Engineer: How does a small helical binder cover a site where greasy side chains lie among charged ones, across both strands and helices? The target is a host attachment protein from Rhodospirillales, possibly a single domain of it.

Target: MPTHRTLLIVVADGEHARFVRPSGDNALHTVSHLDSDTAHQRSSDLRSDHPGASFHTGASAHHAITPRHDPHEMEKEKFAKLVAERLNAAAERSEFDDLVLIAPPHTLTAIREGLDSDTTDRMIGMLERDLVKTPDHELWSHVKSWVPPVHRTVL

Starting minibinder, 65 residues: GALDEEQQEELRLMIRFYENREAKFRRAIRRARAAGSPALPALEAGRRRMLRNQRRAVQRFRDLA

A model of the two together, with the target as the first chain:
């Protein structure tokens, strides 16, 4: 069985997420992405739903959090949950051993809150940065200390 | 090189994250030990893995210098 550790790097903001992996030549490769076009489609779904009834009272409507029911912030939170669910699913399928999250503070917190315990245990680093538009080769300097050495021998 | 102010704040975030995780492991281990739970060895292994990951994360900031 292979024993080297695989790394997944997630670079996100409230509207976009990139899923990035080290390649075999000390480089990084974006392998997939997720965009807020899903959030736009969900706005269309909201138009077809009953107004004001999307929430259940289990949320304890006393808001120690951001301003109540700001639609833009709710879309960002929903997007972060989608990212977290994607990560939980990938972890369940053993698609990575180690995880690094890079996102602005609100997005980072929201993604972390959506991770299950197994996925959280895979975290080895985080950065509070908006690097979503940073090209793959520019990301290297931010993450190289977490990247495993190239040319590991696999048994 | 010393870490700049932003890097020091990022390091503090990682330390707080690992402190919260360690506290949860310590509580779970204490409860498992008191109950004679068969989960105890897995919890102890998980705590050791978390501490190793903490050292790797802290080392990143040293390598930025």
């Amino acid at each position: 069985m292979p024993t080297h550790r695989t790394l997944l790097i997630v670079v996100a903001d409230g509207e976009h997420a990139r899923f990035v992996r080290p390649s075999g030549d000390n480089a990084l490769h974006t392998v997939s992405h997720l965009d807020s076009d899903t959030a736009h489609q969900r706005s269309s779904d909201l138009r077809s739903d009953h107004p004001g009834a999307s929430f259940h009272t289990g949320a304890s409507a006393h808001h120690a959090i951001t301003p109540r029911h700001d639609p833009h912030e709710m879309e960002k939170e929903k997007f972060a949950k989608l990212v977290a669910e994607r990560l939980n699913a990938a972890a369940e399928r053993s698609e990575f051993d180690d995880l690094v999250l890079i996102a602005p503070p609100h997005t980072l917190t929201a993604i972390r809150e959506g991770l299950d315990s197994d996925t959280t245990d895979r975290m080895i680093g985080m950065l509070e940065r908006d690097l979503v538009k940073t090209p793959d080769h520019e990301l290297w300097s931010h993450v190289k200390s977490w990247v495993p050495p190239v040319h590991r021998t696999v048994l | 090189g010393a870490l700049d102010e932003e890097q020091q704040e990022e390091l503090r975030l990682m330390i707080r994250f690992y402190e919260n995780r360690e506290a949860k492991f310590r509580r779970a281990i204490r409860r498992a030990r008191a109950a004679g739970s068969p989960a105890l060895p897995a919890l102890e292994a998980g705590r050791r893995r978390m501490l190793r990951n903490q050292r790797r994360a802290v080392q990143r900031f040293r390598d930025l210098a």

Analyst: Every structure and outcome here is computed, and none rests on a binding measurement. Each step is compared with the best design so far, called the reference.

Engineer: The first step is M14L, in binder helix 1. The starting design has no reliable placement on the target, so the methionine's contacts are unknown. Is this bad news for binding?

Analyst: No, predicted binding rises, and this becomes the reference. L14 rests against target I124, so leucine's branched shape may help seat the helix.

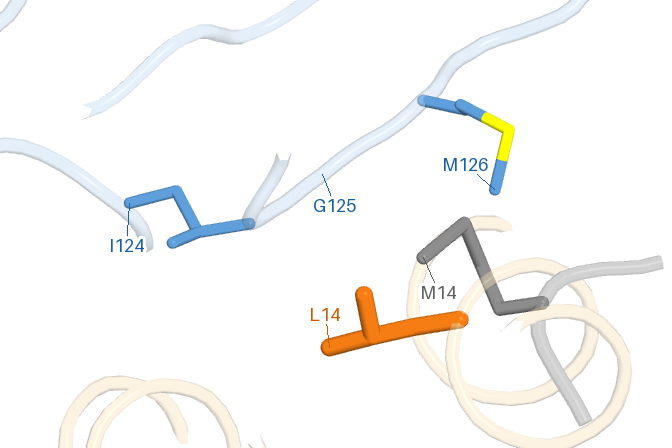
Binder edit M14L, with the old side chain gray, the new one orange, and target I124, G125 and M126 blue. Only one of the repeated predictions is pictured each time, with dashes for its possible hydrogen bonds; the text follows the consensus of the predictions, so the two can differ.

Engineer: F61, in helix 2, lies against target W146. Does F61V weaken or strengthen the association?

Analyst: It weakens it greatly in the prediction, so F61 stays. The variant has no dependable pose. Valine is probably too short to replace an aromatic ring against tryptophan.

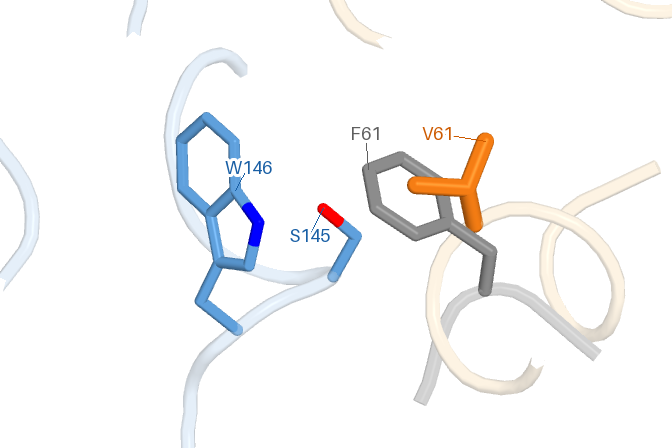
F61V beside target S145 and W146.

Engineer: E6, in helix 1, touches target L127 and H142, hydrogen-bonds to that histidine and forms a salt bridge with target R129. Would E6Q make the binder better?

Analyst: Probably not; it looks worse, and E6 stays. The binder's placement becomes uncertain. Glutamine has nearly the same shape, which suggests that the negative charge matters.

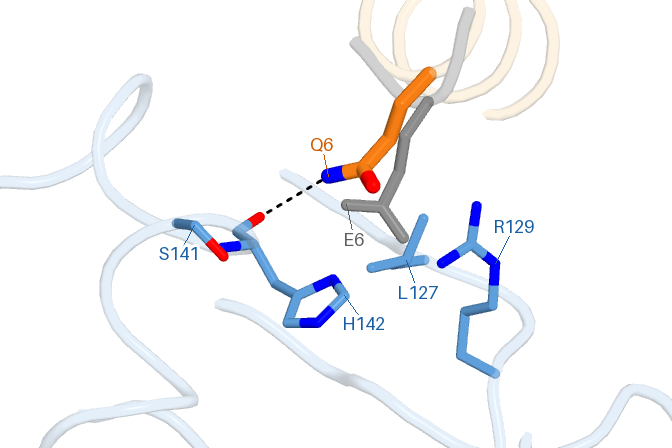
E6Q with target L127, R129, S141 and H142.

Engineer: One turn along, E10 contacts target L127 and W146 and hydrogen-bonds to target S145. If E10Q were built, would it beat the reference?

Analyst: Most likely, yes, and the edit is carried forward. Q10 keeps the S145 and W146 contacts, leaves L127 and adds a hydrogen bond to the backbone of target H142. An amide can donate that bond where a carboxylate cannot, and may be easier to bury.

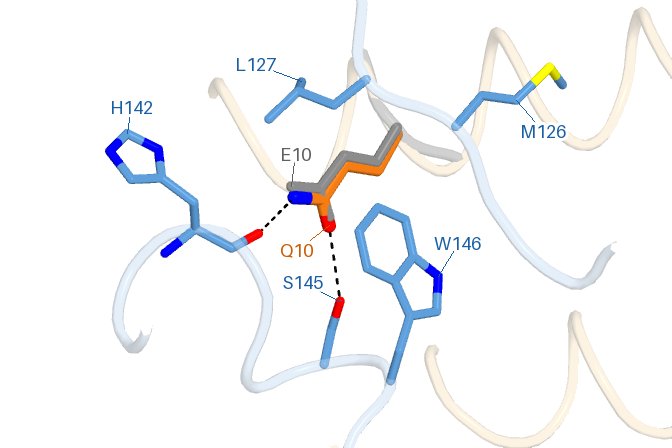
E10Q among target M126, L127, H142, S145 and W146.

Engineer: Its neighbour E9 pairs with target R129 but sits near the like charge of target E128. Is E9Q predicted to bind more strongly?

Analyst: No, the prediction is weaker binding, so E9 remains. Q9 finds no lasting partner. Binder Q10 regains target L127 but loses its bond to S145, while binder R56 and R60 lose target R5 and D98, respectively. The attraction to R129 seems to outweigh the repulsion.

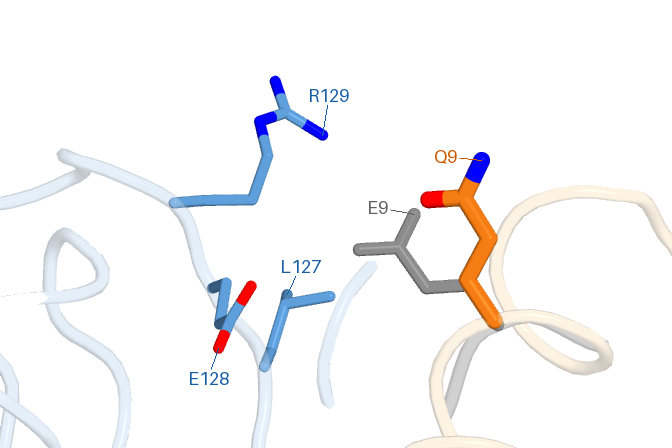
E9Q near target L127, E128 and R129.

Engineer: A57, in helix 2, touches target I124. Is A57I bad news?

Analyst: No, the predicted effect is neutral, and the reference stands. I57 also touches I124, while the salt bridge from binder R60 to target D98 disappears. Extra hydrophobic bulk apparently brings no net benefit.

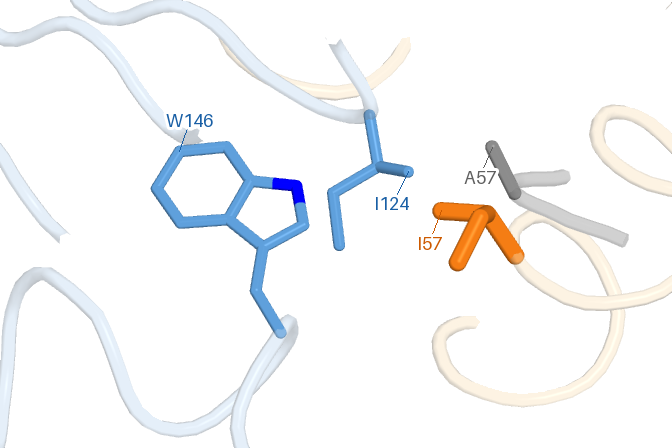
A57I with target I124 and W146.

Engineer: Does A57N, replacing that same alanine against target I124, weaken or strengthen the association?

Analyst: It greatly strengthens the modelled association and becomes the reference. N57 still meets I124. Meanwhile binder L14 loses that residue, and binder Q10 and Y18 lose hydrogen bonds to target S145 and the M123 backbone, respectively. These contacts don't explain the gain.

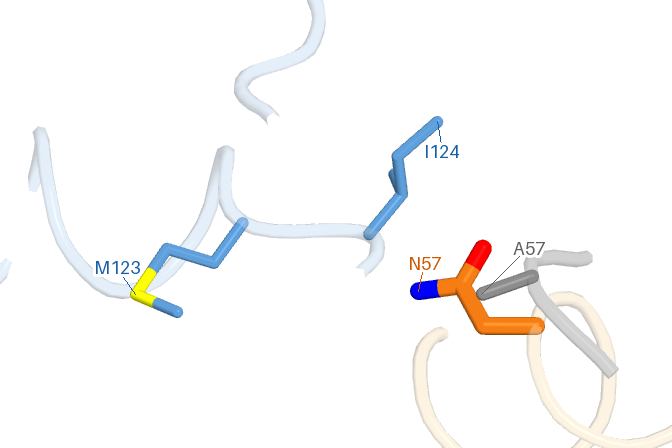
A57N beside target M123 and I124.

Engineer: F17, in helix 1, nestles against target T120, M123 and M126. Would F17S improve the binder?

Analyst: Probably not; it looks far worse, and F17 is retained. S17 hydrogen-bonds to target R112, but that likely cannot repay leaving a largely nonpolar patch uncovered.

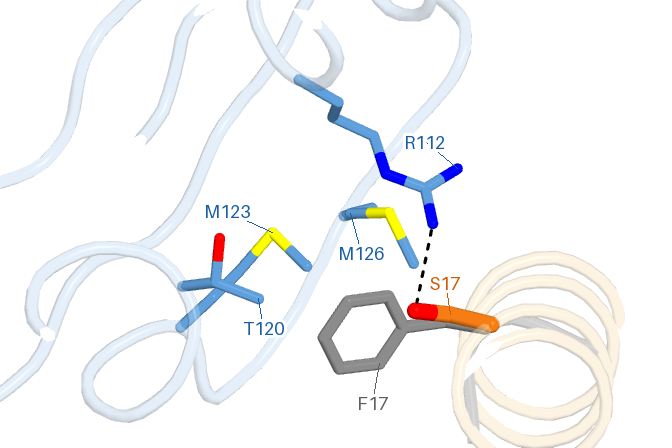
F17S among target R112, T120, M123 and M126.

Engineer: A2 sits in a binder loop, with no persistent target contact. Would an A2S variant outdo the reference?

Analyst: Probably not; they'd be even, so A2 stays. Serine finds no partner either, presumably being too far from the target.

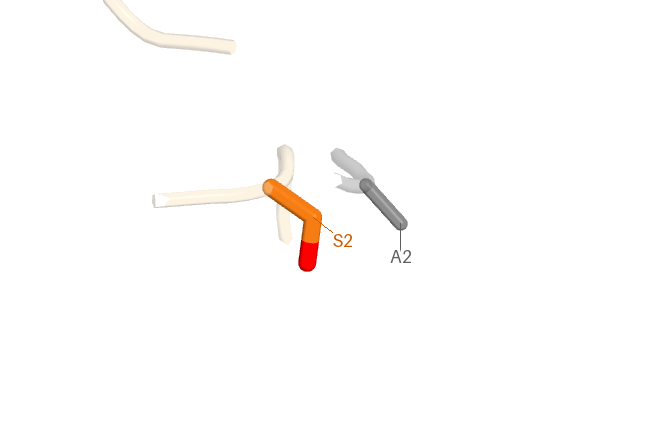
A2S, with no target residue close enough to draw.

Engineer: R21, in helix 1, hydrogen-bonds to target S117, leans on T120 and forms a salt bridge with D121. Is R21K predicted to bind more tightly?

Analyst: No, it is expected to bind more weakly, and R21 stays. Lysine keeps only the T120 contact. Although the charge is the same, arginine's longer reach and broad guanidinium group probably let it engage both polar partners.

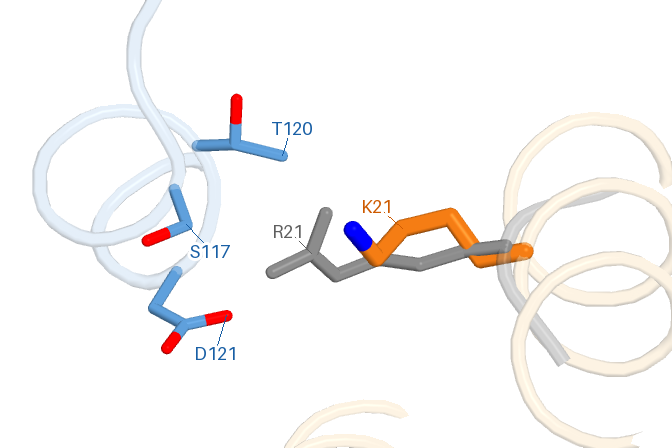
R21K with target S117, T120 and D121.

Engineer: E19, also in helix 1, has no regular partner on the target. Does E19A spell trouble for binding?

Analyst: No, computed binding is about the same, and the reference is unchanged. Alanine also makes no stable contact, so this position seems to contribute little to the interface.

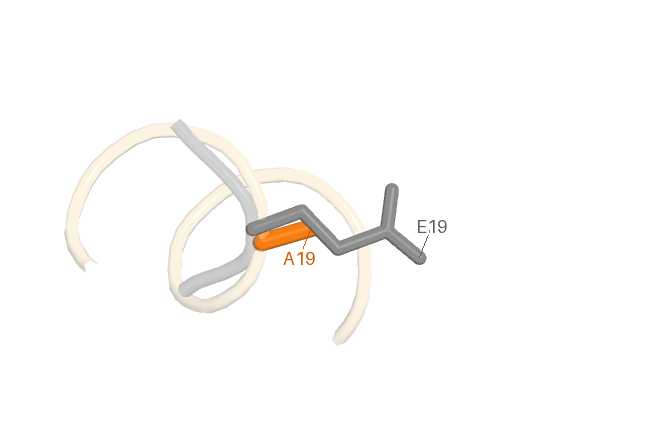
E19A, with no target residue near enough to show.

Engineer: Q54, in helix 2, likewise lacks a lasting contact. Does Q54K weaken or strengthen the association?

Analyst: Neither, by the prediction, so Q54 remains. Lysine doesn't engage the target, and its added charge presumably goes unused.

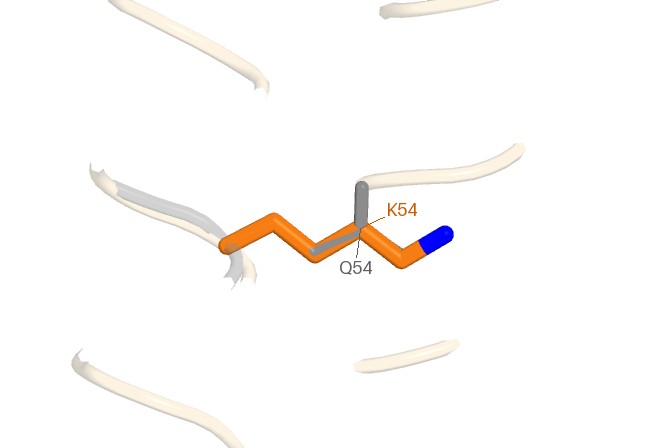
Q54K, with no target residue within drawing range.

Engineer: Back in helix 1, E9 lies by target E128 and bridges to R129. If the charge reversal E9R were built, would it beat the reference?

Analyst: Probably not; it would fall short, and E9 is kept. R9 forms no steady contact, even with E128. Both glutamine and arginine forfeit the R129 salt bridge, which plausibly accounts for both setbacks.

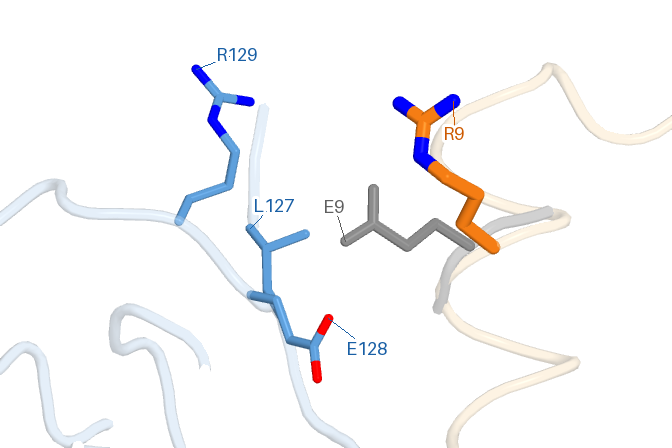
E9R near target L127, E128 and R129.

Engineer: L13, in helix 1, lies across the target strand at M126, L127 and E128. Is L13V predicted to bind more strongly?

Analyst: No, modelled binding is weaker, so L13 stays. Valine still touches M126 and E128 but misses L127, probably because it is a carbon shorter.

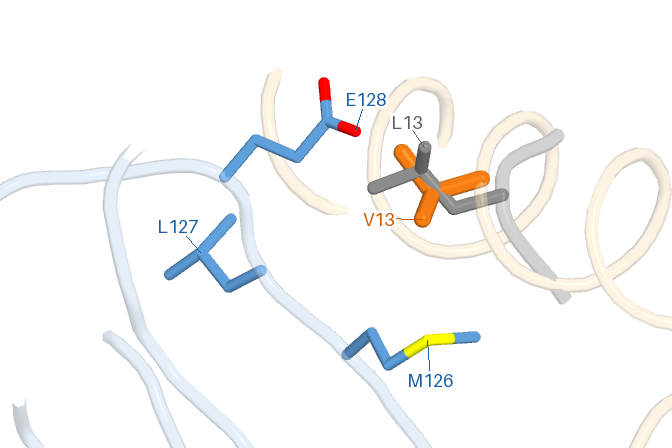
L13V against target M126, L127 and E128.

Engineer: R49, in helix 2, forms a salt bridge with target D121. Is R49K bad news for binding?

Analyst: No, the prediction is neutral, and the reference keeps R49. Lysine preserves the bridge and also rests against D121, while binder R21 gains a hydrogen bond to the backbone of target S117. Either positive side chain seems sufficient here, unlike at binder position 21.

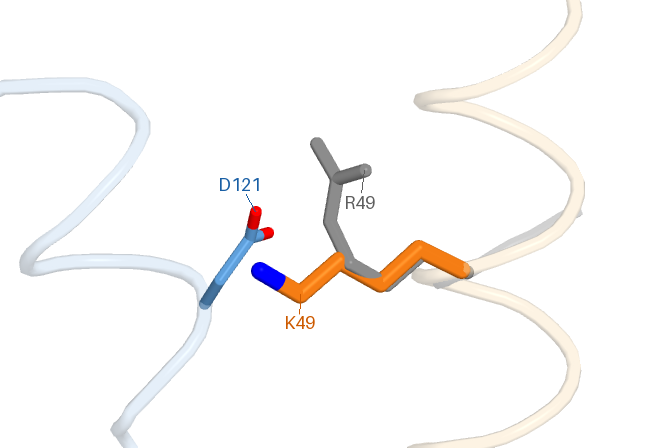
R49K beside target D121.

Engineer: N57, in helix 2, sits against target I124. Does N57S weaken or strengthen the association?

Analyst: It weakens the predicted association, so N57 stays. Serine still touches I124. Binder L14 regains that residue, binder Y18 its bond to the target M123 backbone, and binder R56 its contact with target R5, so the contacts don't account for the decline. Asparagine's combination of size and polarity may suit this spot better than alanine, isoleucine or serine.

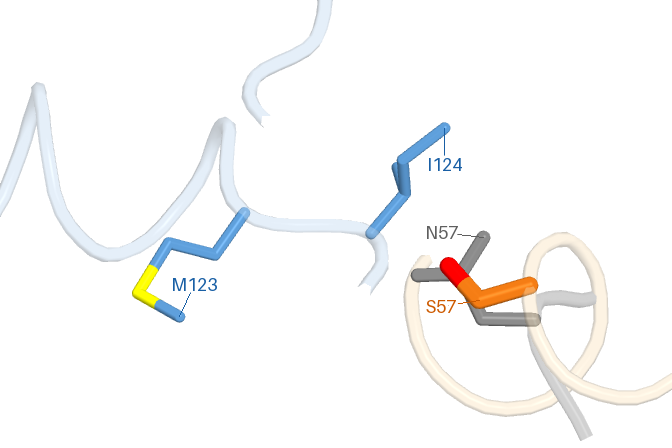
N57S with target M123 and I124.

Engineer: Which design comes out best overall?

Analyst: E10Q+M14L+A57N, which ranks far above the start and has a confidently predicted interface.

Its sequence: GALDEEQQEQLRLLIRFYENREAKFRRAIRRARAAGSPALPALEAGRRRMLRNQRRNVQRFRDLA

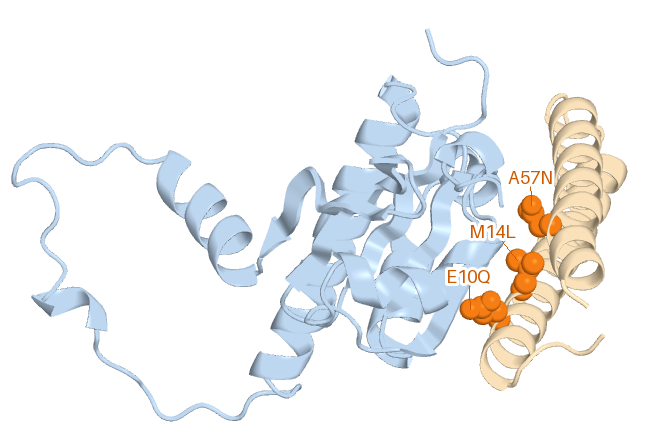
The final complex, with the target pale blue, the binder pale orange and side chains that differ from the start as orange spheres.

Engineer: So what does this target want from a binder?

Analyst: The predictions favor large nonpolar side chains at three binder positions: F17 on target T120, M123 and M126, F61 on target W146, and L13 along the target strand. Around them, they favor glutamates at 6 and 9 facing target R129, arginine at 21 spanning target S117 and D121, and arginine or lysine at 49. Neutral amides are preferred at 10, by target H142 and W146, and at 57, by target I124, though the reason at 57 is unclear. Leucine is favored over methionine at 14, although it has no steady contact in the final complex.

They argue against shrinking the nonpolar anchors, especially the phenylalanines, removing either negative charge near R129, or putting lysine at 21 or serine at 57. The edits at 2, 19 and 54, which lack target contacts, make little predicted difference.